# Designing a Nanobody Against a HicB-like Antitoxin

The target was a bacterial protein containing a HicB-like antitoxin domain, of the kind found in toxin-antitoxin systems. The sequence used may represent only one domain of the protein.

Target sequence: MRYLIVIEKTDTGYSAYSPDLSGCVATGATEVEVTQNMQEAIAFHLEGLQLEGLEIPQPSVSSAYVEIAA

The binder was a nanobody (VHH) of 125 residues. Residues are numbered sequentially along each chain, without a standard antibody scheme.

Starting binder sequence: QVQLVESGGGSVQAGGSLRLSCAASGRTDSINAYAWFRQAPGKERENVAVIESSNGRTYYAESVKGRFTISRDNAKNTVYLQMNSLKPEDTAVYYCAAGDRTFYTVKFERFYDYWGQGTQVTVSS

Co-folded model of the target and the binder:
Amino acid sequence: MRYLIVIEKTDTGYSAYSPDLSGCVATGATEVEVTQNMQEAIAFHLEGLQLEGLEIPQPSVSSAYVEIAA
Amino acid sequence: QVQLVESGGGSVQAGGSLRLSCAASGRTDSINAYAWFRQAPGKERENVAVIESSNGRTYYAESVKGRFTISRDNAKNTVYLQMNSLKPEDTAVYYCAAGDRTFYTVKFERFYDYWGQGTQVTVSS
Repeated sequence: MRYLIVIEKTDTGYSAYSPDLSGCVATGATEVEVTQNMQEAIAFHLEGLQLEGLEIPQPSVSSAYVEIAA
Repeated sequence: QVQLVESGGGSVQAGGSLRLSCAASGRTDSINAYAWFRQAPGKERENVAVIESSNGRTYYAESVKGRFTISRDNAKNTVYLQMNSLKPEDTAVYYCAAGDRTFYTVKFERFYDYWGQGTQVTVSS
């Protein structure tokens, strides 16, 4: 099962979130680190939803780049 | 070690407004998110709002969207919850929370390690 993550540059490194999983976030010093931390964050988030008896959102979001004339 | 002190609670009639403050002290430079939680009598504590430190991104419980606003003043190390259009069902003890983990689930309290003592908000009809 794959969730899309979005990685953002910050003043101190990187931050990531998943559009399918509201409130599931991670930080890291590098893109590799934040990706690894986000994998752990998603795992804990899903466990938390399960423990609370909440439905698990299914992966449904995709992303694309579009080119805009300058 | 982070200390959080809430203030601004009190009694107000339905339709009114209150602004809660949460003063943070200690090692606040490592905090990744601040949150407000609330607990009504006989109910489980629930997330109300979250603000991320690095990007200012906010999250709100559905029951408060459009009425409550979380904000942060970095210079004062203070987080605010502006509560407008208050309803009797908003009556609860409100807690400020903070987390410094490299990852967190902002809606679940088990990921926040630092908590204030709580401040009572009472909304009468």

The site on the target comprised strand residues E8, S15, Y17 and C24 through T27, loop residues T10, S22 and G23, and a helical surface running from N37 to E52. All structures described here were computed models, and all binding outcomes were predictions drawn from them, not measurements.

Each step introduced mutations into the parent, meaning the best design up to that point, and was compared with it. Mutations always refer to the binder. The starting design had no reliably modeled position on the target.

## The CDR2 and CDR3 loops

Step 1 introduced R57N in CDR2. Without a dependable model of the complex, the original arginine had no assignable partners. The binder with R57N was predicted to bind less avidly than the parent, and the mutation was dropped. The variant could not be placed reliably either, so no contact explained the cost of exchanging a long, positive side chain for a short, neutral one.

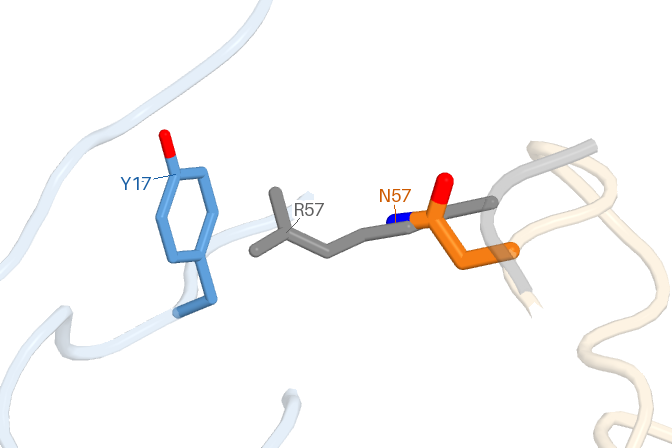
R57N is shown near target Y17, with the old side chain in gray, the new one in orange and target residues in blue. In every panel, a dashed line is a polar contact in that particular model; the description keeps to bonds found in a majority of the models.

Step 2 made F103N in CDR3, replacing an aromatic ring whose contacts were likewise unknown. Predicted affinity was about the same, and the parent was retained. The binding geometry remained uncertain, so the result said little about what this position might need in a well-formed interface.

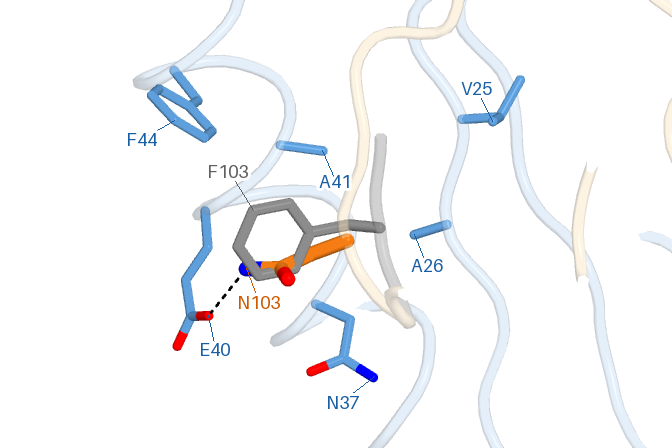
F103N is shown with target V25, A26, N37, E40, A41 and F44.

Step 3 combined E52Y+K107D, removing a negative charge from CDR2 and reversing a positive one in CDR3. Neither original residue had known partners. The prediction marked the pair as probably neutral, and it was not kept. No trustworthy complex emerged, and the separate effects of the mutations could not be determined.

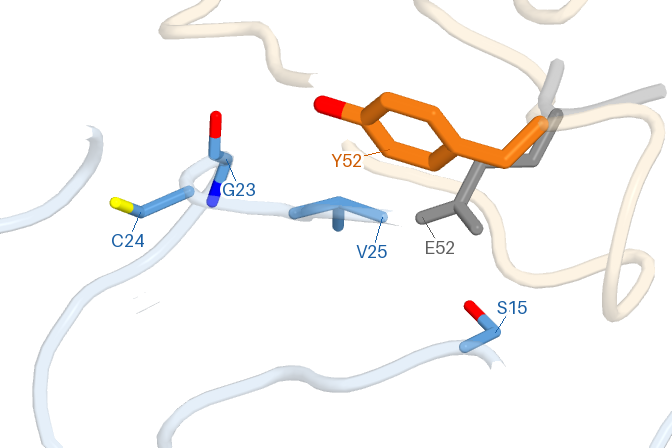
E52Y is shown with target S15, G23, C24 and V25.

Step 4 introduced T105V in CDR3, where the threonine's contacts were also undefined. The variant was predicted to bind far more avidly and became the parent. The complex could now be modeled with confidence, and V105 rested against A41, F44 and H45 on the target's helical surface. Valine has nearly the shape of threonine but carries a methyl group in place of the hydroxyl. It probably suited this largely nonpolar patch because it buried no polar group in need of a hydrogen-bond partner.

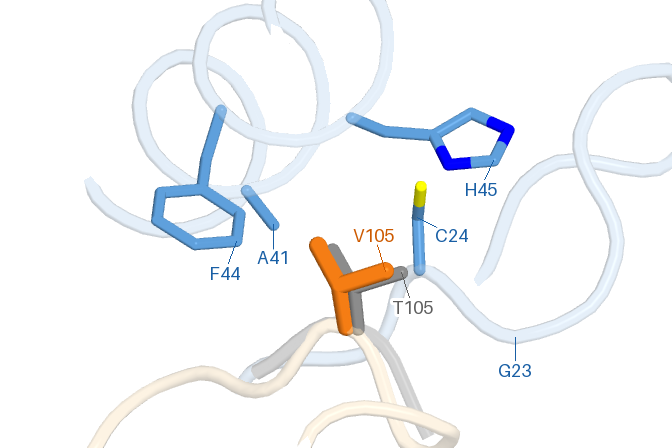
T105V is shown with target G23, C24, A41, F44 and H45.

## CDR3 along the helical surface

Step 5 made K107L, replacing a lysine that had no persistent contact with the target. Predicted affinity fell sharply, and the parent was retained. With leucine, the binder no longer had a reliable position on the target. Direct contacts did not account for so large an effect.

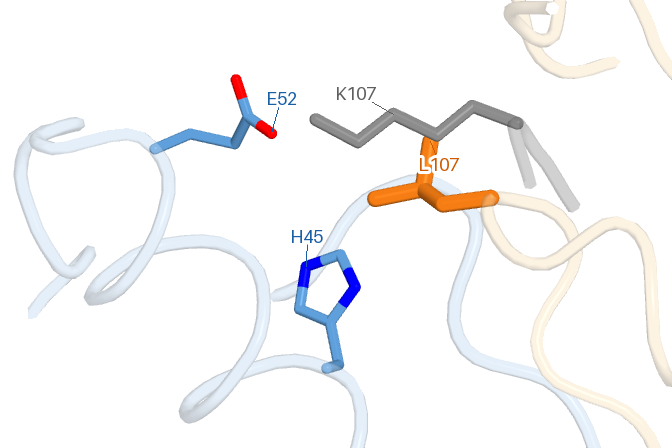
K107L is shown with target H45 and E52.

Step 6 introduced F103I. In the parent, the phenylalanine ring lay against target A26, N37, E40 and A41, spanning strand and helix. The variant was predicted to be a much worse binder and was discarded. Isoleucine kept the helix contacts and reached target F44, but lost A26. Binder F108 moved from target F44 to G48, while binder R110 lost contact with F44 and binder Y104 lost its packing against V25. The smaller, branched side chain appeared to unsettle the surrounding loop in this parent.

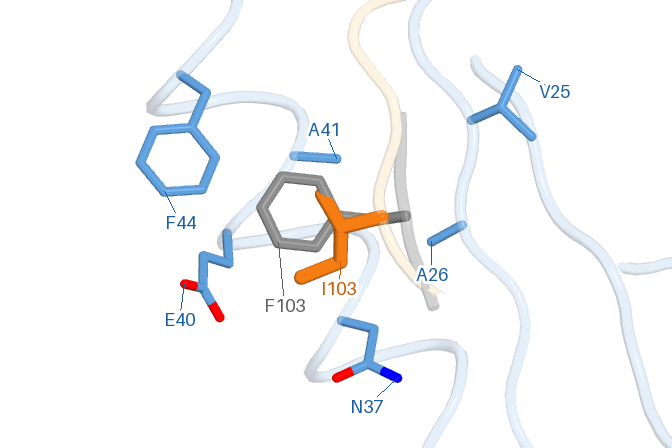
F103I is shown with target V25, A26, N37, E40, A41 and F44.

## The strands and their neighboring contacts

Step 7 introduced E52L in the binder's CDR2, where the glutamate had leaned against target V25. The binder with E52L was expected to bind more avidly, and it became the parent. Leucine kept the V25 contact, and nearby binder S54 gained a hydrogen bond to target S15. A hydrocarbon side chain was probably a better neighbor for valine than a carboxylate, which is costly to shield from water.

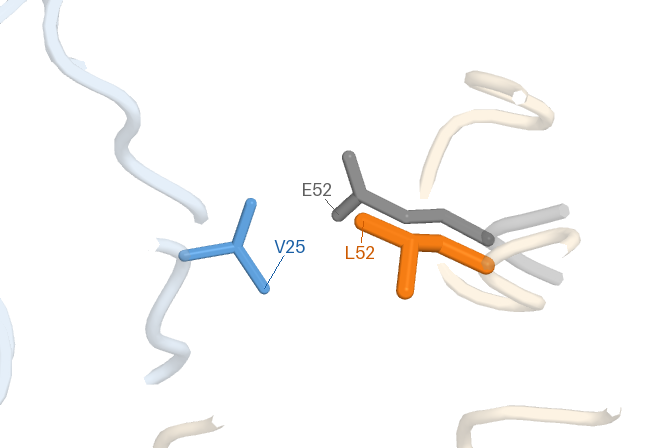
E52L is shown with target V25.

Step 8 applied K107L to this new parent, in which the lysine still lacked a steady partner on the target. Computed affinity dropped steeply, and the mutation was rejected. Leucine made no lasting contact either, while the hydrogen bond to target S15 passed from binder S54 to N55. That distant exchange offered no clear explanation.

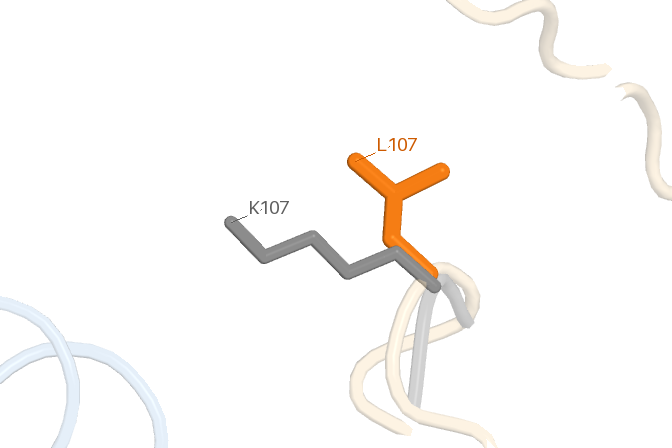
K107L is shown with no target residue close enough to be drawn.

Step 9 made T102N in CDR3. The threonine's main chain had formed a hydrogen bond with the main chain of target T27. The variant was predicted to be a worse binder and was not kept. Asparagine preserved that bond, as backbone interactions need not depend on a particular side chain, so the contacts left the decline unexplained.

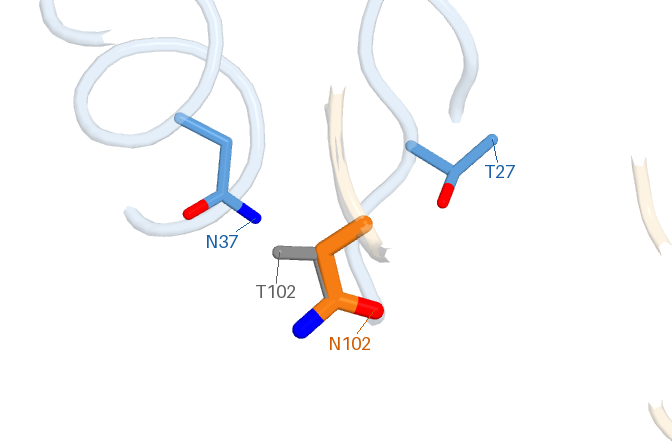
T102N is shown with target T27 and N37.

## The packing between strand and helix

Step 10 introduced V105T, restoring the original residue where valine now touched target F44 and H45. The binder was predicted to bind far less avidly, and valine stayed. Threonine touched the same residues, but the loop rearranged. Binder F108 and R110 lost target F44, binder F103 shifted from target N37 toward F44, and binder T102 gained a further backbone hydrogen bond to T27. Together with step 4, this suggested that a hydroxyl was poorly accommodated here, even on a side chain of the appropriate shape.

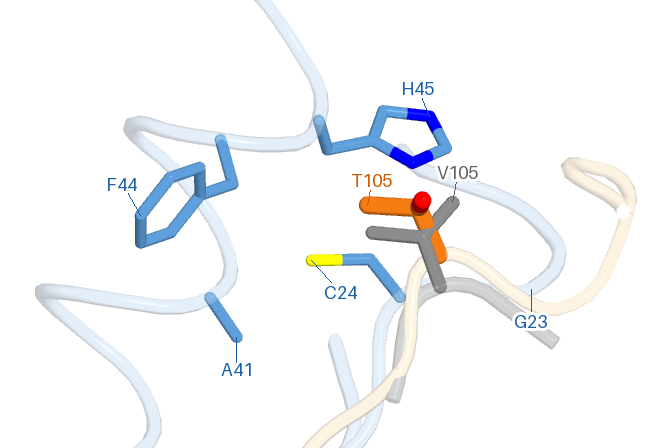
V105T is shown with target G23, C24, A41, F44 and H45.

Step 11 made F103Y, adding a hydroxyl to the ring that contacted target A26, N37, E40 and A41. Predicted affinity was essentially preserved, and the parent was unchanged. Tyrosine met the same residues. The shared ring probably supplied the packing, with the hydroxyl tolerated but bringing no evident benefit.

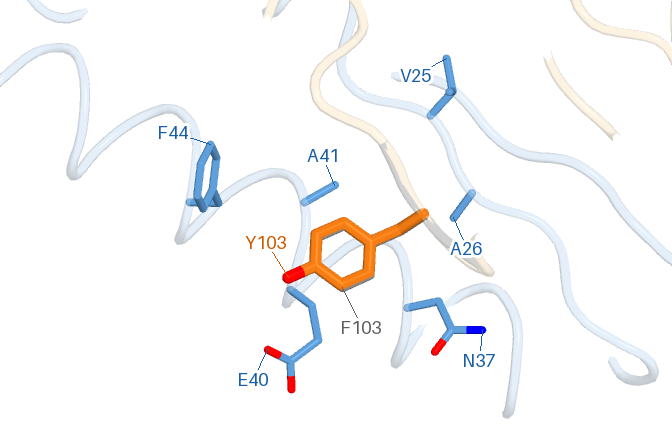
F103Y is shown with target V25, A26, N37, E40, A41 and F44.

## CDR2 across the strands

Step 12 introduced Y59F, removing the hydroxyl from a tyrosine that rested on target G23 and V25. The variant was expected to be a worse binder and was set aside. Phenylalanine kept those contacts, and the hydrogen bond to target S15 moved from binder S54 to N55. The hydroxyl evidently contributed something in the model, although no direct bond to the target revealed what.

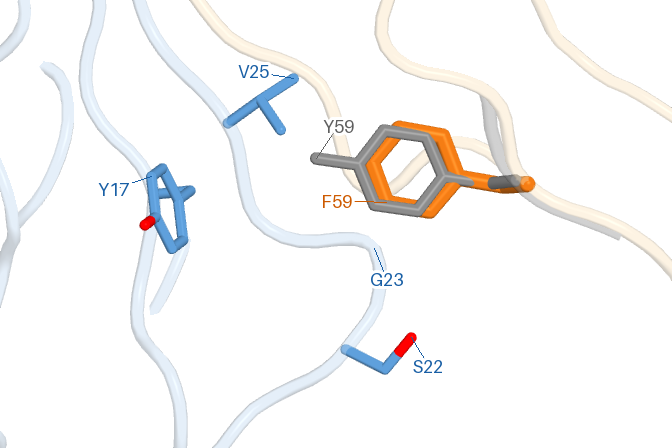
Y59F is shown with target Y17, S22, G23 and V25.

Step 13 made S54T, changing the serine that was hydrogen-bonded to target S15. The binder with S54T was predicted to bind about as avidly as the parent, which was retained. Threonine formed the same bond, suggesting that there was room for its extra methyl group but little to gain from it.

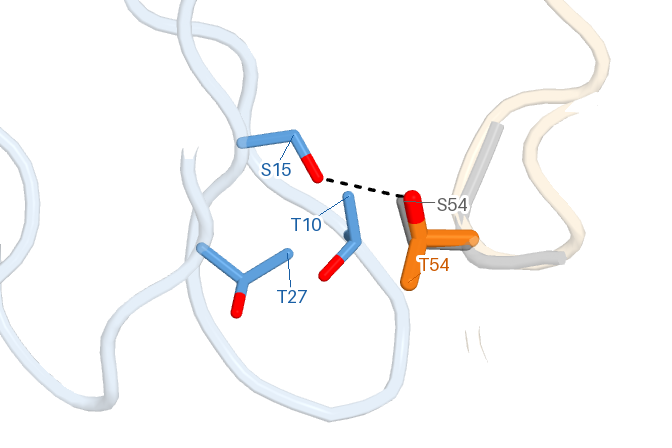
S54T is shown with target T10, S15 and T27.

## CDR3 and the surroundings of target F44

Step 14 combined F103I+F108Y. Binder F103 had contacted target A26, N37, E40 and A41, while binder F108 lay against target F44. Predicted affinity climbed, and both mutations were carried forward. I103 gave up A26 but kept the helix contacts, and Y108 remained against F44. The hydrogen bond to target S15 passed from binder S54 to N55, an exchange also seen in rejected variants and therefore a poor guide to outcome.

Unlike in step 6, isoleucine was accommodated without the loss of neighboring packing. However, F108Y was never tested alone, and the parent had acquired E52L in the meantime. The gain could be assigned only to the pair in this background.

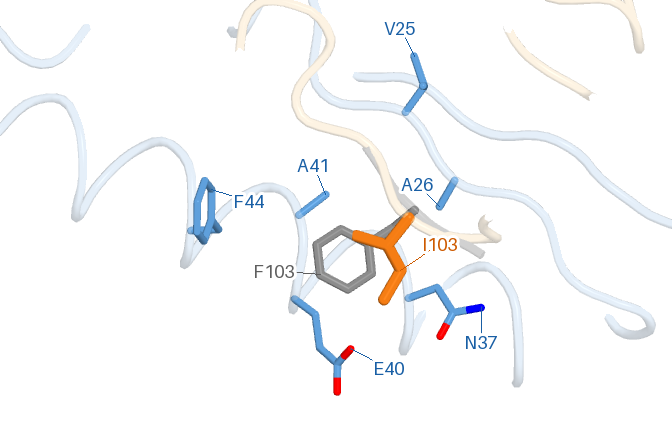
F103I is shown with target V25, A26, N37, E40, A41 and F44.

Step 15 applied K107L to the updated parent, where the lysine just grazed target E52. The variant was predicted to be a far worse binder and was discarded. Leucine had no steady target contact. A weak attraction to the glutamate may have been lost, but the same mutation had been costly in parents lacking that contact. An effect on the conformation or solvation of CDR3 was possible, though the contacts did not establish one.

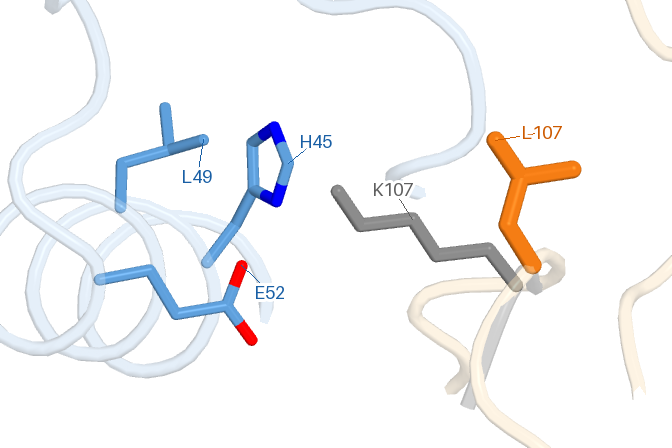
K107L is shown with target H45, L49 and E52.

Step 16 combined R57K+F111L. Binder R57 had formed a salt bridge with target E8 and both hydrogen-bonded to and lay against target Y17, while binder F111 touched target F44. The double mutant was expected to bind far less avidly and was rejected. It could no longer be positioned with confidence. Lysine retains the charge of arginine but lacks its flat, hydrogen-bonding guanidinium group, and leucine lacks an aromatic face. Either loss, or both, might have been responsible.

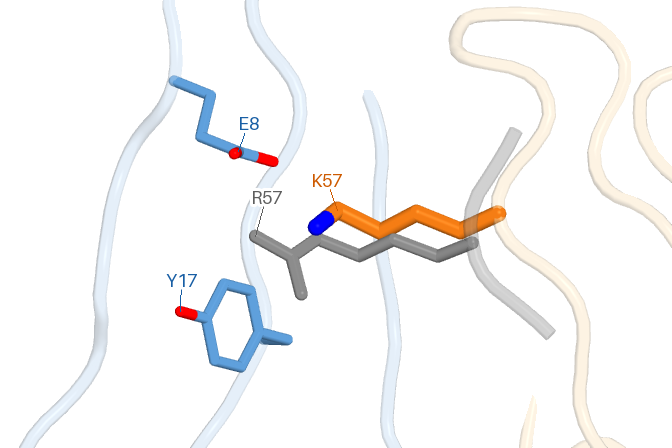
R57K is shown with target E8 and Y17.

Step 17 combined R101S+T102N. Binder R101 had only brushed target T27, whose backbone was hydrogen-bonded to that of binder T102. Computed affinity stayed about level, and the parent was kept. S101 remained a marginal contact. N102 preserved the backbone bond and added both packing and a further hydrogen bond with T27, while binder R57 lost its hydrogen bond to target Y17. These changes may have offset one another. Because the parent also differed from that of step 9, R101S could not be credited with rescuing T102N.

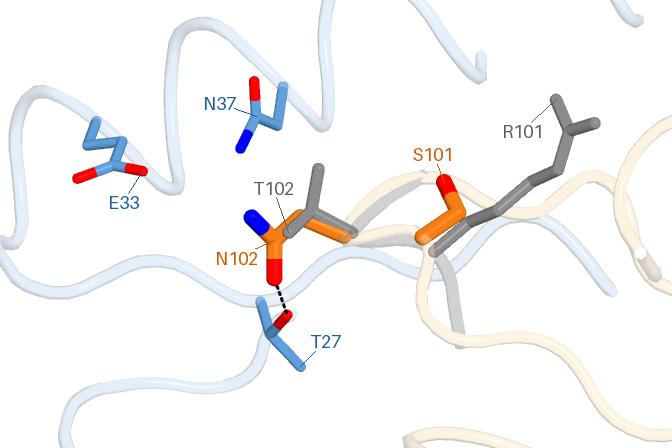
T102N and R101S are shown with target T27, E33 and N37.

Step 18 introduced V105A, shortening the side chain that sat against target A41, F44 and H45. The variant was predicted to be a much worse binder, and valine was retained. Alanine reached only F44. Taken with the threonine results, this suggested that the position needed both nonpolar character and enough bulk to cover the patch.

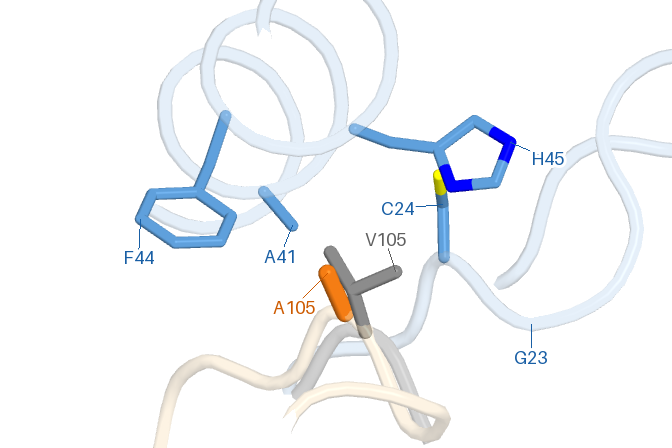
V105A is shown with target G23, C24, A41, F44 and H45.

## The assembled interface

The best design was that of step 14, carrying E52L+F103I+T105V+F108Y. It had a confidently modeled interface and was predicted to bind far better than the starting nanobody.

Final binder sequence: QVQLVESGGGSVQAGGSLRLSCAASGRTDSINAYAWFRQAPGKERENVAVILSSNGRTYYAESVKGRFTISRDNAKNTVYLQMNSLKPEDTAVYYCAAGDRTIYVVKYERFYDYWGQGTQVTVSS

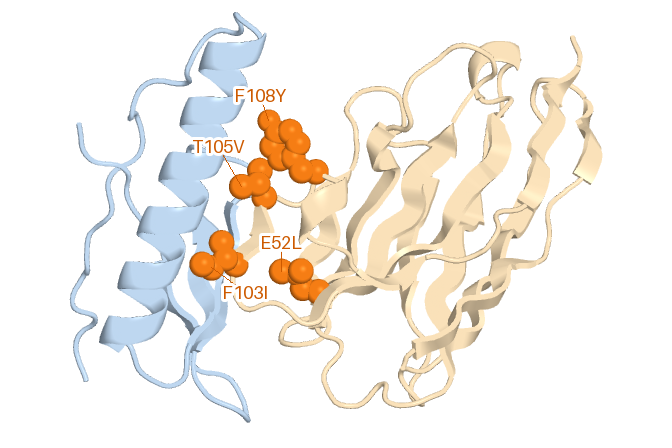
The whole final complex is shown with the target in pale blue, the binder in pale orange and side chains that differ from the start as orange spheres.

The predictions favored a CDR3 that ran alongside the target's strand while presenting side chains to the helix. The backbones of binder T102, Y104 and V106 hydrogen-bonded to those of target T27, V25 and G23, respectively. The clearest side-chain preference was for valine at binder position 105, against target A41, F44 and H45. Binder Y108, R110 and F111 also gathered around F44. Position 103, facing target N37, E40 and A41, accepted phenylalanine or tyrosine, whereas isoleucine was favored only in the design that also carried L52 and Y108.

In CDR2, the models preferred leucine to glutamate at position 52, beside target V25, and tyrosine to phenylalanine at position 59, over target G23 and V25. Arginine at position 57 complemented target E8 and Y17. Binder N55 hydrogen-bonded to target E8 and S15, and position 54, finally beside target T10, had tolerated either serine or threonine.

The predictions argued most strongly against a polar or undersized residue at binder position 105, against the R57K+F111L combination, and against leucine in place of K107, even though that lysine scarcely met the target. They favored nonpolar side chains fitted to the nonpolar patches, with the surrounding polar and charged residues largely left in place.